Student: The target is a PD-(D/E)XK nuclease domain-containing protein from Ferroplasma, possibly just one domain of it, and the binder is an 87-residue minibinder. Here are the starting sequences.
Target: MPGGSGTRTGTGQELMIESLLEFNHYDYKKQVFIGKQLFNNRYKADFVVDNSIIVSLKWQQVAGTAEQKVIYEIASLIKIIENDNFKKAYVVIGGNGFSQNAKEYLFSQEHRNILKHGDLVENIGVEDFIARLNNHNL
Starting binder: MKKKKRTKREKIIKLKIRNEEEEEEKTVNARFTQEFDENGRVETIELRDIETGRILFEYNAGNPSQIVDPDDARFEVEPVPEEEEEQ

Computed backbone of the complex, before any changes:
């Protein structure tokens, strides 16, 4: 089964996830435009697995503002899923730069109590996502 | 209750490696290895070029800040579907 369609550049995390998708024989596409974010700008997914599961990789090595932007990402993913035939999205959190408070919020899935249809998005750590891939339990 | 043994899963995958600016590409065979702790959680992932022995990528769950990009950040690396050239 062929792998995903092209890429512009690879990061270590993207290479790792793509290799896992290949190792486990998933059908996937990478770096693909699939809809519009909240402000109607185009959204590019890091991966779309089985034409139905959106994967967004969020990697932060040092403390910064990326963790605050994840909330915008989650809301945008909900909008995209509601307007198309996607099943769900994963926001895969990696690196050492996410604060403890941000990780507690994200991994508790608290967005589901605040955002309508928040159940369509799961925030997940890298190791747990790898387990999902290896067990075909996306 | 039984404890799981530490396990290892590995497979040889074919990679395309491109220099972004030169558009030349090279195909290498790499060993993709996952090592798991006693609870079945991934502990390390390694992608190693078989011919040179060089680590193209390394992930360590105990210290995820040490993820190593392939060769050099200037290179694009992607897997080649295993059926493309081996059929």
């Amino acid at each position: 089964m062929p792998g995903g369609s092209g890429t512009r550049t690879g990061t270590g995390q993207e290479l790792m996830i793509e290799s896992l998708l290949e190792f486990n024989h998933y059908d996937y596409k990478k770096q693909v435009f699939i809809g519009k974010q909240l402000f109607n700008n185009r959204y590019k997914a890091d991966f779309v697995v089985d034409n139905s599961i959106i994967v967004s990789l969020k990697w932060q090595q040092v403390a910064g503002t990326a963790e605050q932007k994840v909330i915008y990402e989650i809301a945008s993913l909900i909008k995209i899923i509601e307007n198309d035939n996607f099943k769900k999205a994963y926001v895969v959190i990696g690196g050492n730069g996410f604060s403890q408070n941000a990780k507690e919020y994200l991994f508790s899935q608290e967005h589901r109590n605040i955002l309508k249809h928040g159940d369509l998005v799961e925030n997940i750590g890298v190791e747990d996502f790898i387990a999902r891939l290896n067990n075909h339990n996306l | 209750m039984k404890k799981k043994k530490r396990t290892k899963r590995e497979k040889i995958i074919k990679l395309k490696i491109r220099n972004e600016e030169e558009e030349e590409e090279k195909t290498v065979n790499a060993r993709f290895t996952q090592e798991f702790d006693e609870n079945g959680r991934v502990e390390t992932i390694e992608l190693r070029d078989i011919e040179t022995g060089r680590i193209l990528f390394e992930y360590n769950a105990g210290n995820p800040s040490q993820i190593v990009d392939p060769d050099d950040a200037r290179f694009e690396v992607e897997p080649v579907p295993e059926e493309e050239e081996e059929q």
What does the site look like?

Tutor: Mostly two helical stretches of the target. One runs from G12 to F23 and offers greasy side chains (L15, M16, L20, F23) beside S19 and the acids E18 and E22. The other includes E127, D128, I130 and N134. W59, K30, H25 and N96 sit around them. The binder lays strands across this surface: I45, F32 and F57 cover greasy residues, Q34 hydrogen-bonds to N134, K11 to H25, and R41 forms a salt bridge with D128.

Student: How far can we trust what follows?

Tutor: Structures and outcomes alike are computed, not measured; they are plausible, but nobody has checked them at the bench. Each round makes one change to the running best, which at first is the starting binder.

Student: Begin with the loop at P64. What happens to affinity for the target when P64W is introduced into the binder?

Tutor: Affinity is predicted to hold steady, so P64 stays. The proline only grazes the target's Q61 and N96, while W64 lies against the target's W59. The new aromatic contact perhaps adds too little at this spot to matter.

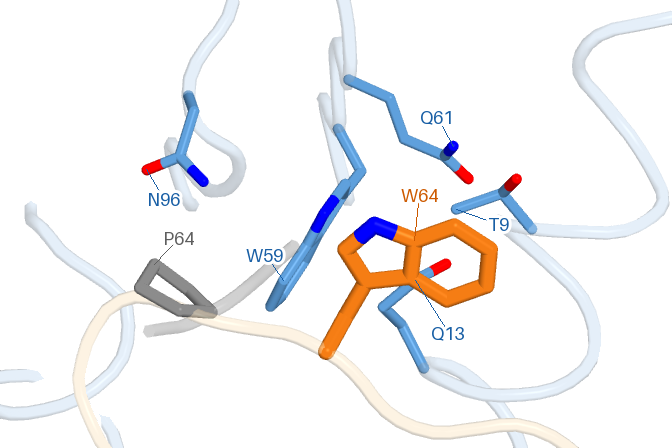
P64W, with the old side chain in gray, the new one in orange and the target's residues, including W59 and N96, in blue. The close-ups each come from a single predicted structure, whose polar contacts are dashed; the text goes by what most predictions agree on, which may be fewer bonds.

Student: Next, Q34H in strand 2. Is it correct to say that this variant outperforms the running best in binding the target?

Tutor: Incorrect; predicted performance is on par, and Q34 stays. Q34 touches the target's L20 and hydrogen-bonds to N134. H34 still touches L20 but bonds to S19 instead. The pose shifts too: the binder's K11 loses its bond to H25, while F36 gains contact with L20 and N134. One polar partner replacing another may be why little changes.

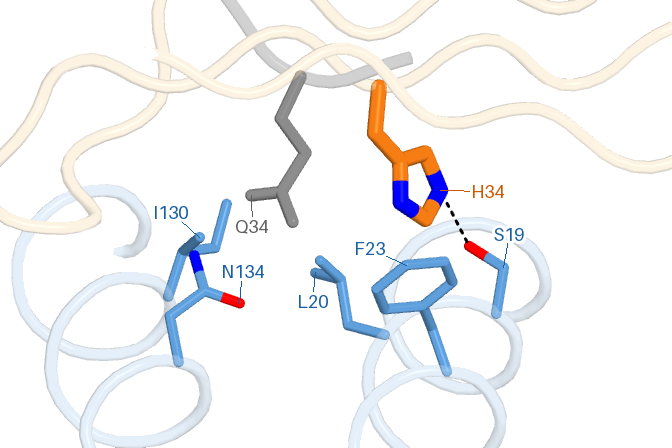
Q34H beside the target's S19, L20 and N134.

Student: Rate I45T, in strand 3: helps, hurts, or neutral?

Tutor: Neutral, by prediction, and I45 is kept. I45 covers the target's M16 and L20; the smaller, more polar T45 keeps only M16. As the pose shifts, the binder's F36 picks up L20 and I130, which may make up for the loss.

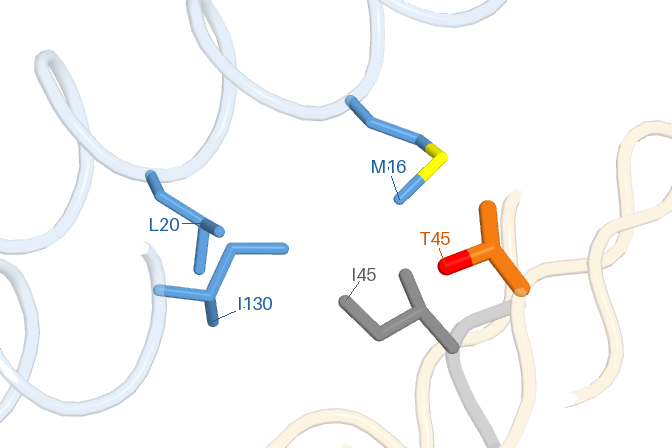
I45T beside the target's M16, L20 and I130.

Student: Back to strand 2. Relative to the running best, would Q34E be expected to raise or lower binding to the target?

Tutor: Lower it, most likely, and by a large margin, so Q34 stays. E34 keeps the hydrogen bond to the target's N134 but no longer rests on L20. K11 loses its bond to H25, though that also happens with Q34H, which holds level. The likelier problem is a negative charge placed next to a greasy patch.

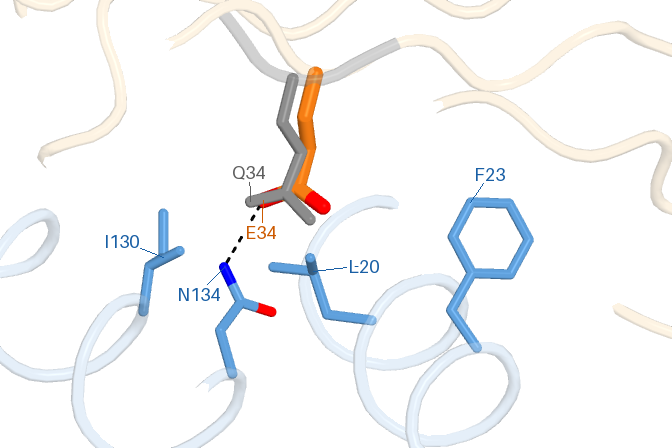
Q34E beside the target's L20, F23, I130 and N134.

Student: What happens to affinity when E76S is introduced, in the loop near the binder's far end?

Tutor: Affinity is expected to stay level, and E76 remains. E76 only brushes the target's T7 and R8, and S76 has no lasting contact at all. A few contacts rearrange elsewhere, including Y59 leaving W59. With so little at stake at position 76, a flat result is unsurprising.

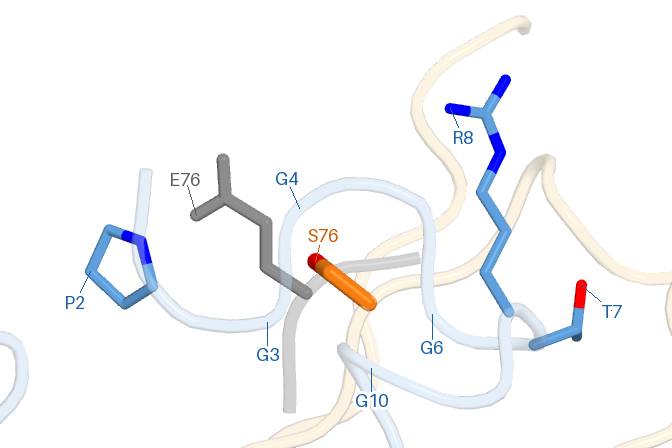
E76S near the target's T7, R8 and G10.

Student: Is it correct to say that V42S, in the loop after strand 2, outperforms the running best?

Tutor: Incorrect; it is predicted to underperform badly, and V42 stays. V42 rests on the target's E127 and I130. With S42 the model doesn't settle on a pose it trusts, so the new contacts can't be read. Swapping a greasy side chain for a small polar one beside I130 is a plausible cause.

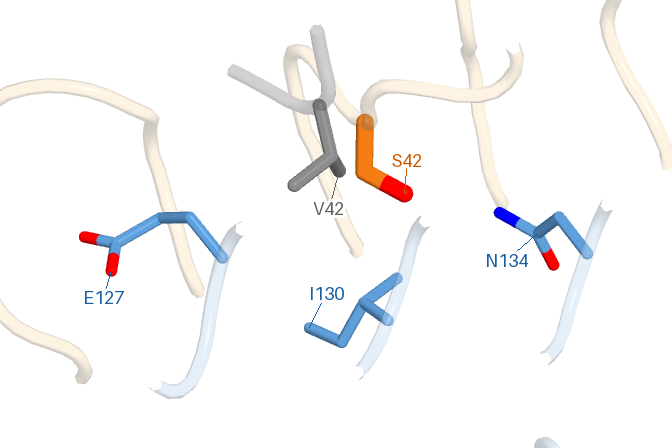
V42S beside the target's E127, I130 and N134.

Student: Rate Q34M: helps, hurts, or neutral?

Tutor: Hurts, and the predicted loss is large; Q34 is kept. M34 gains greasy contact, touching the target's F23 as well as L20, but gives up the hydrogen bond to N134. F32 also leaves F23, and Y59 leaves M16. Losing the polar partner probably matters, since H34, which finds one in S19, holds level.

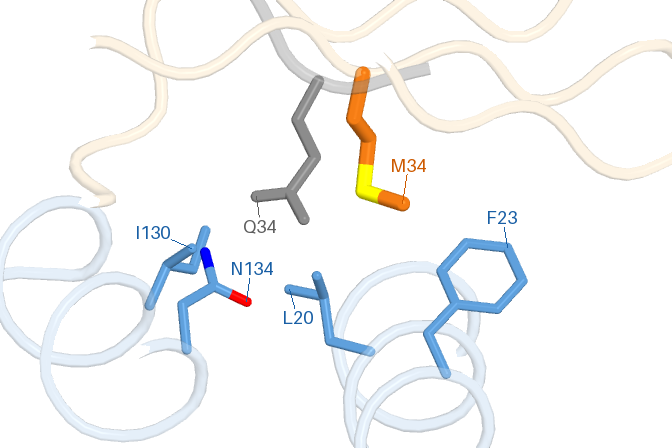
Q34M beside the target's L20, F23 and N134.

Student: Relative to the running best, would E76L be expected to raise or lower binding?

Tutor: Neither; the prediction is unchanged binding, and E76 stays. L76 finds no lasting contact on the target. Elsewhere the binder's E20 gains a salt bridge with R8, without visible benefit. A greasy side chain has little to offer where it meets nothing.

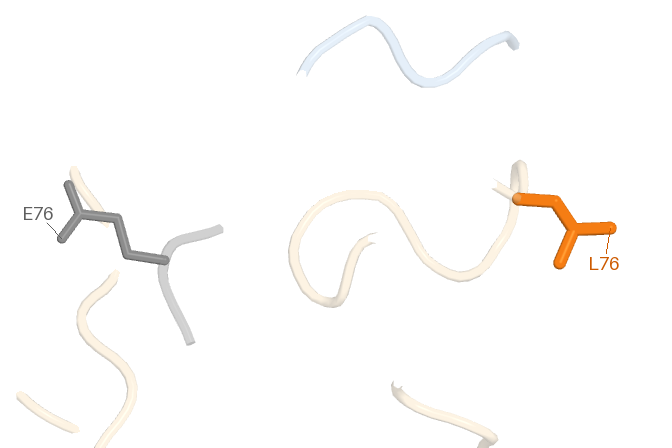
E76L, with the old binder laid onto the new pose and no target residue close enough to be drawn.

Student: What happens to affinity when P64H is introduced?

Tutor: Affinity is predicted to hold steady, and P64 remains. The pose moves somewhat, but H64 merely skims the target's N96 and E127, much as P64 skims Q61 and N96. One marginal contact replaces another.

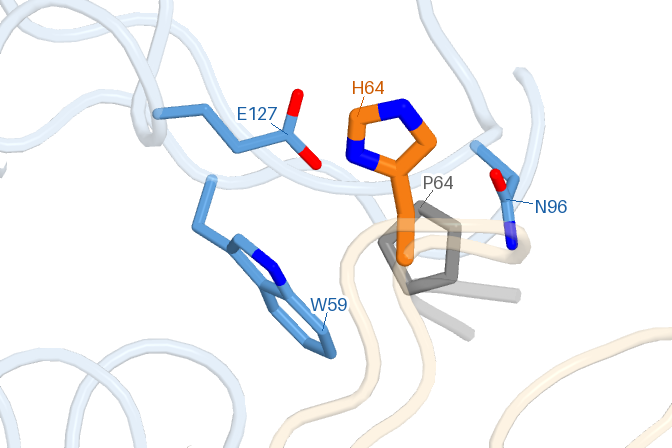
P64H near the target's W59, N96 and E127.

Student: Is it correct to say that I45Y outperforms the running best?

Tutor: Incorrect; it is predicted to fall far behind, so I45 stays. On paper the contacts look good: Y45 still covers the target's M16 and L20 and adds a hydrogen bond to S19. K11 loses its bond to H25, but I45T loses it too and holds level. The contacts don't explain the drop. Tyrosine's bulk may be the trouble, as the smaller threonine is tolerated.

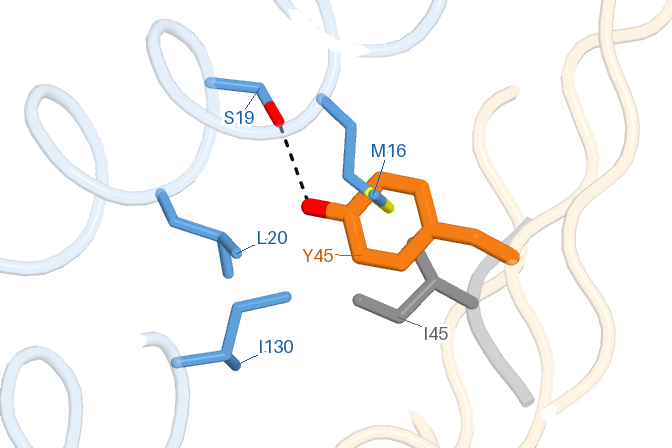
I45Y beside the target's M16, S19, L20 and I130.

Student: Rate E76N: helps, hurts, or neutral?

Tutor: Neutral, as modelled, and E76 is kept. N76 has no lasting contact with the target, and although the pose shifts, no other contact changes clearly. The side chain here seems to have little influence.

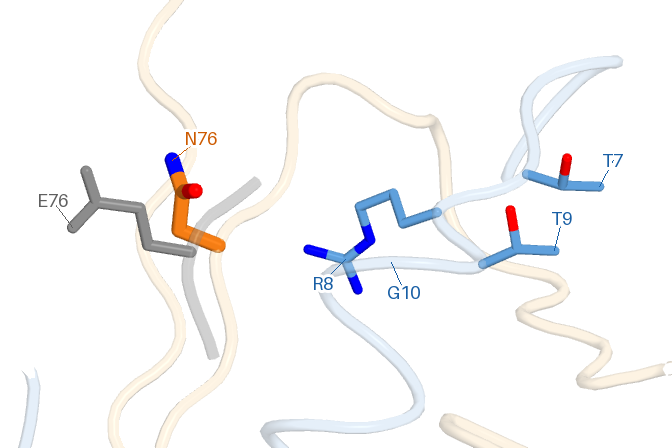
E76N near the target's T7, R8, T9 and G10.

Student: Relative to the running best, would V42A be expected to raise or lower binding?

Tutor: Lower it, most likely, and by a lot; V42 stays. A42 still touches the target's I130 but loses E127, and the neighboring A61 leaves E127 as well. Alanine is greasy but small, so it probably covers too little surface.

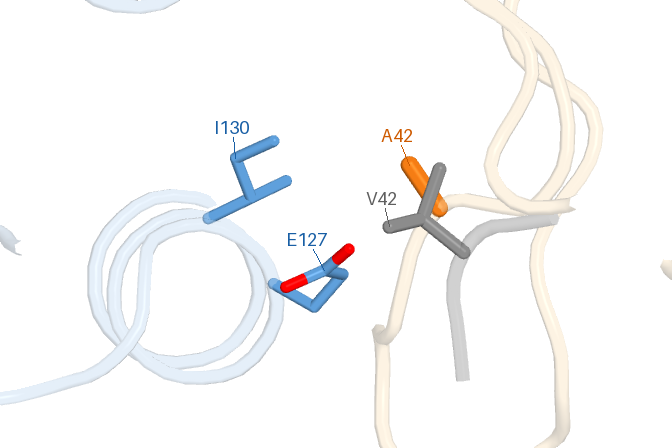
V42A beside the target's E127 and I130.

Student: What happens to affinity when F32M is introduced, in the middle of strand 2?

Tutor: Affinity is predicted to rise, so M32 is carried forward into the running best. F32 lies on the target's S19, L20 and F23, and M32 covers the same three after a shift in pose. The contacts therefore don't show where the gain comes from. Methionine's more flexible chain may fit this greasy patch better, but that is only a guess.

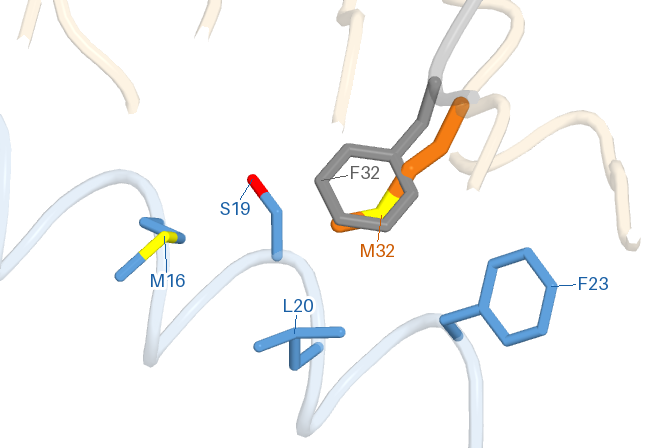
F32M beside the target's M16, S19, L20 and F23.

Student: With M32 in place, is it correct to say that I13Q, in strand 1, outperforms the running best?

Tutor: Incorrect; it is predicted to underperform, and I13 stays. The binder's I13 rests on the target's S19 and E22, whereas its replacement only grazes S19, E22 and F23. R9 gains a hydrogen bond to N134, evidently not enough to compensate. Trading a greasy side chain for a polar one likely weakens the packing here.

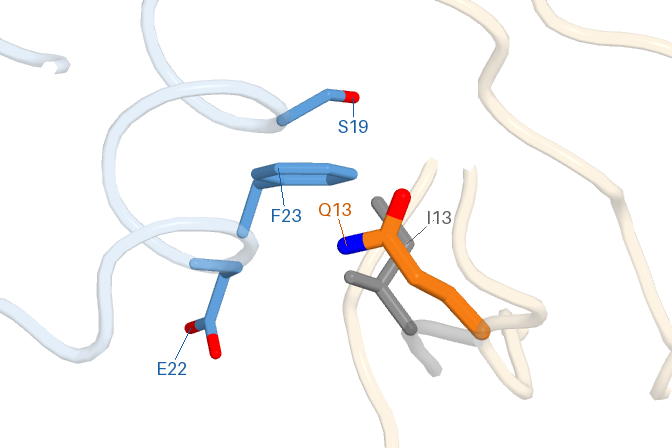
I13Q beside the target's S19, E22 and F23.

Student: Rate S65D, in the loop before strand 5: helps, hurts, or neutral?

Tutor: Neutral, according to the model, so S65 stays. S65 hydrogen-bonds to the target's N96. D65 bonds to N96 too, including its backbone, and touches G95, while its own backbone bonds to Q61. Elsewhere R41 gains a salt bridge with E127, but Q34 leaves L20. The contact list looks richer, yet it doesn't explain why nothing improves.

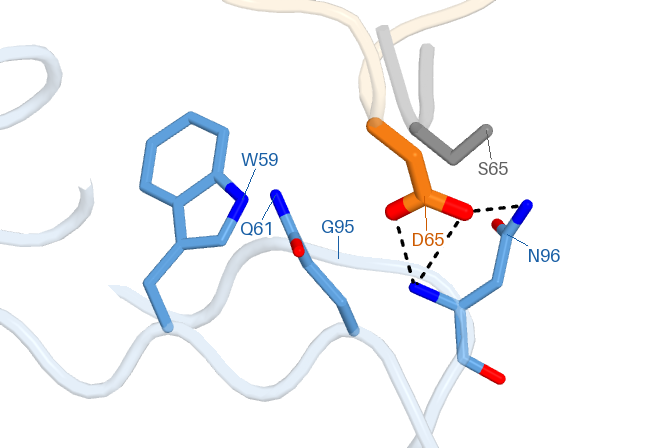
S65D beside the target's W59, Q61, G95 and N96.

Student: Relative to the running best, would E10S, in strand 1, be expected to raise or lower binding?

Tutor: Raise it, most likely, so S10 joins M32 in the running best. E10 only grazes the target's F23, and so does S10. The differences lie elsewhere: K16's backbone hydrogen-bonds to K30, I17 reaches L15, and Y59 touches I130 but loses its bond to E127. Q34 also leaves L20. Removing a negative charge beside a greasy ring may help.

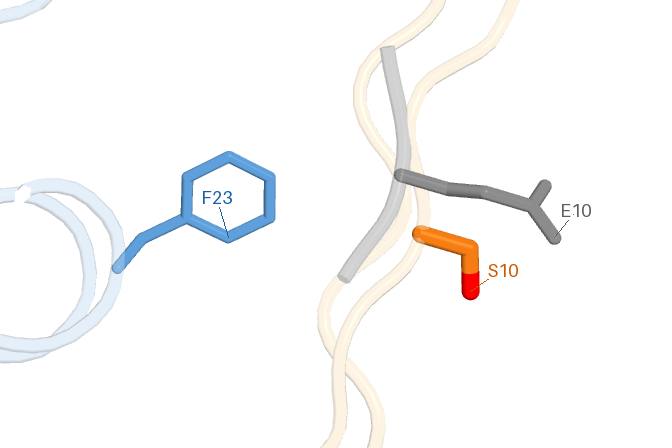
E10S beside the target's F23.

Student: What happens to affinity when R74N is introduced, in the loop after strand 5?

Tutor: Affinity is expected to hold steady, and R74 stays. Neither R74 nor N74 has a lasting contact with the target. The pose shifts and the binder's I45 leaves I130, with no clear cost. Even removing a positive charge makes little difference this far from the surface.

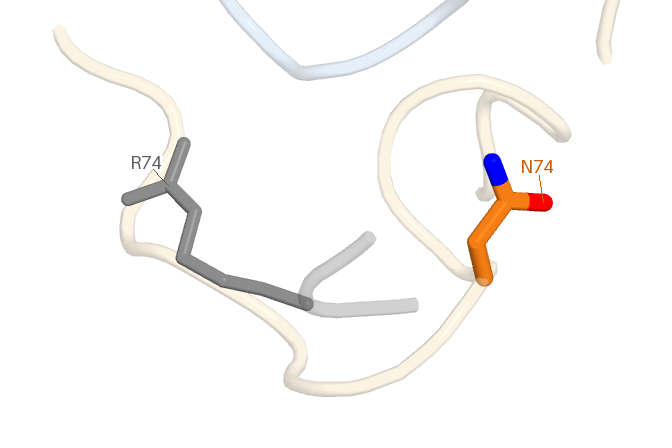
R74N, with the old binder laid onto the new pose and no target residue close enough to be drawn.

Student: Is it correct to say that E76D outperforms the running best?

Tutor: Incorrect; predicted performance is on par, and E76 is kept. Neither side chain holds on to the target, and the negative charge is the same. Serine, leucine and asparagine also leave binding level here.

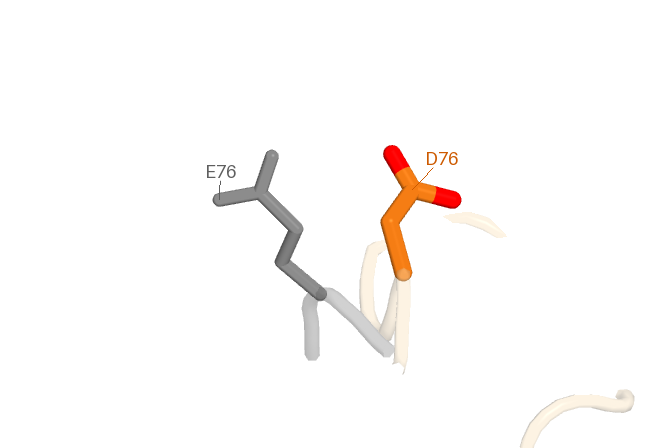
E76D, with the old binder laid onto the new pose and no target residue close enough to be drawn.

Student: So which design comes out on top?

Tutor: The one carrying F32M and E10S, which is predicted to bind better than the starting binder.
Final binder: MKKKKRTKRSKIIKLKIRNEEEEEEKTVNARMTQEFDENGRVETIELRDIETGRILFEYNAGNPSQIVDPDDARFEVEPVPEEEEEQ

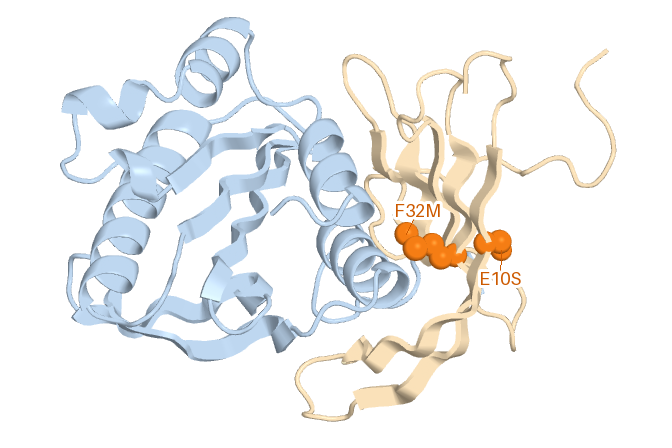
The whole final complex, with the target in pale blue, the binder in pale orange and the changed side chains, M32 and S10, as orange spheres.

Student: What does this target want from a binder, then?

Tutor: The predictions favor greasy side chains of the right size over the target's helices. At 42, keep valine against I130: serine and alanine both cost a great deal. At 45, isoleucine or threonine serves, but tyrosine does not, perhaps because of its bulk. At 13, isoleucine beats glutamine. At 32, methionine beats phenylalanine over S19, L20 and F23, for reasons the contacts leave open.

Student: And the polar positions?

Tutor: Position 34 favors a neutral polar side chain that can hydrogen-bond to N134 or S19. Glutamine and histidine both serve, while glutamate and methionine cost a lot. So a hydrogen bond alone isn't enough, and neither is greasy contact alone. At 10, beside F23, serine beats glutamate, though it is tried only with M32 already present. In the final model R41 pairs with D128, and K11 bonds to H25 and F23's backbone. Those look worth keeping, but no round tests them.

Student: Where is there freedom, and what should I avoid?

Tutor: Positions 64, 65, 74 and 76 tolerate every change tried, so they offer room but no predicted gain so far. Avoid trimming 42, putting a charge at 34, crowding 45 or making 13 polar. And don't judge a change by counting its contacts: I45Y and S65D both add some, and neither is predicted to help.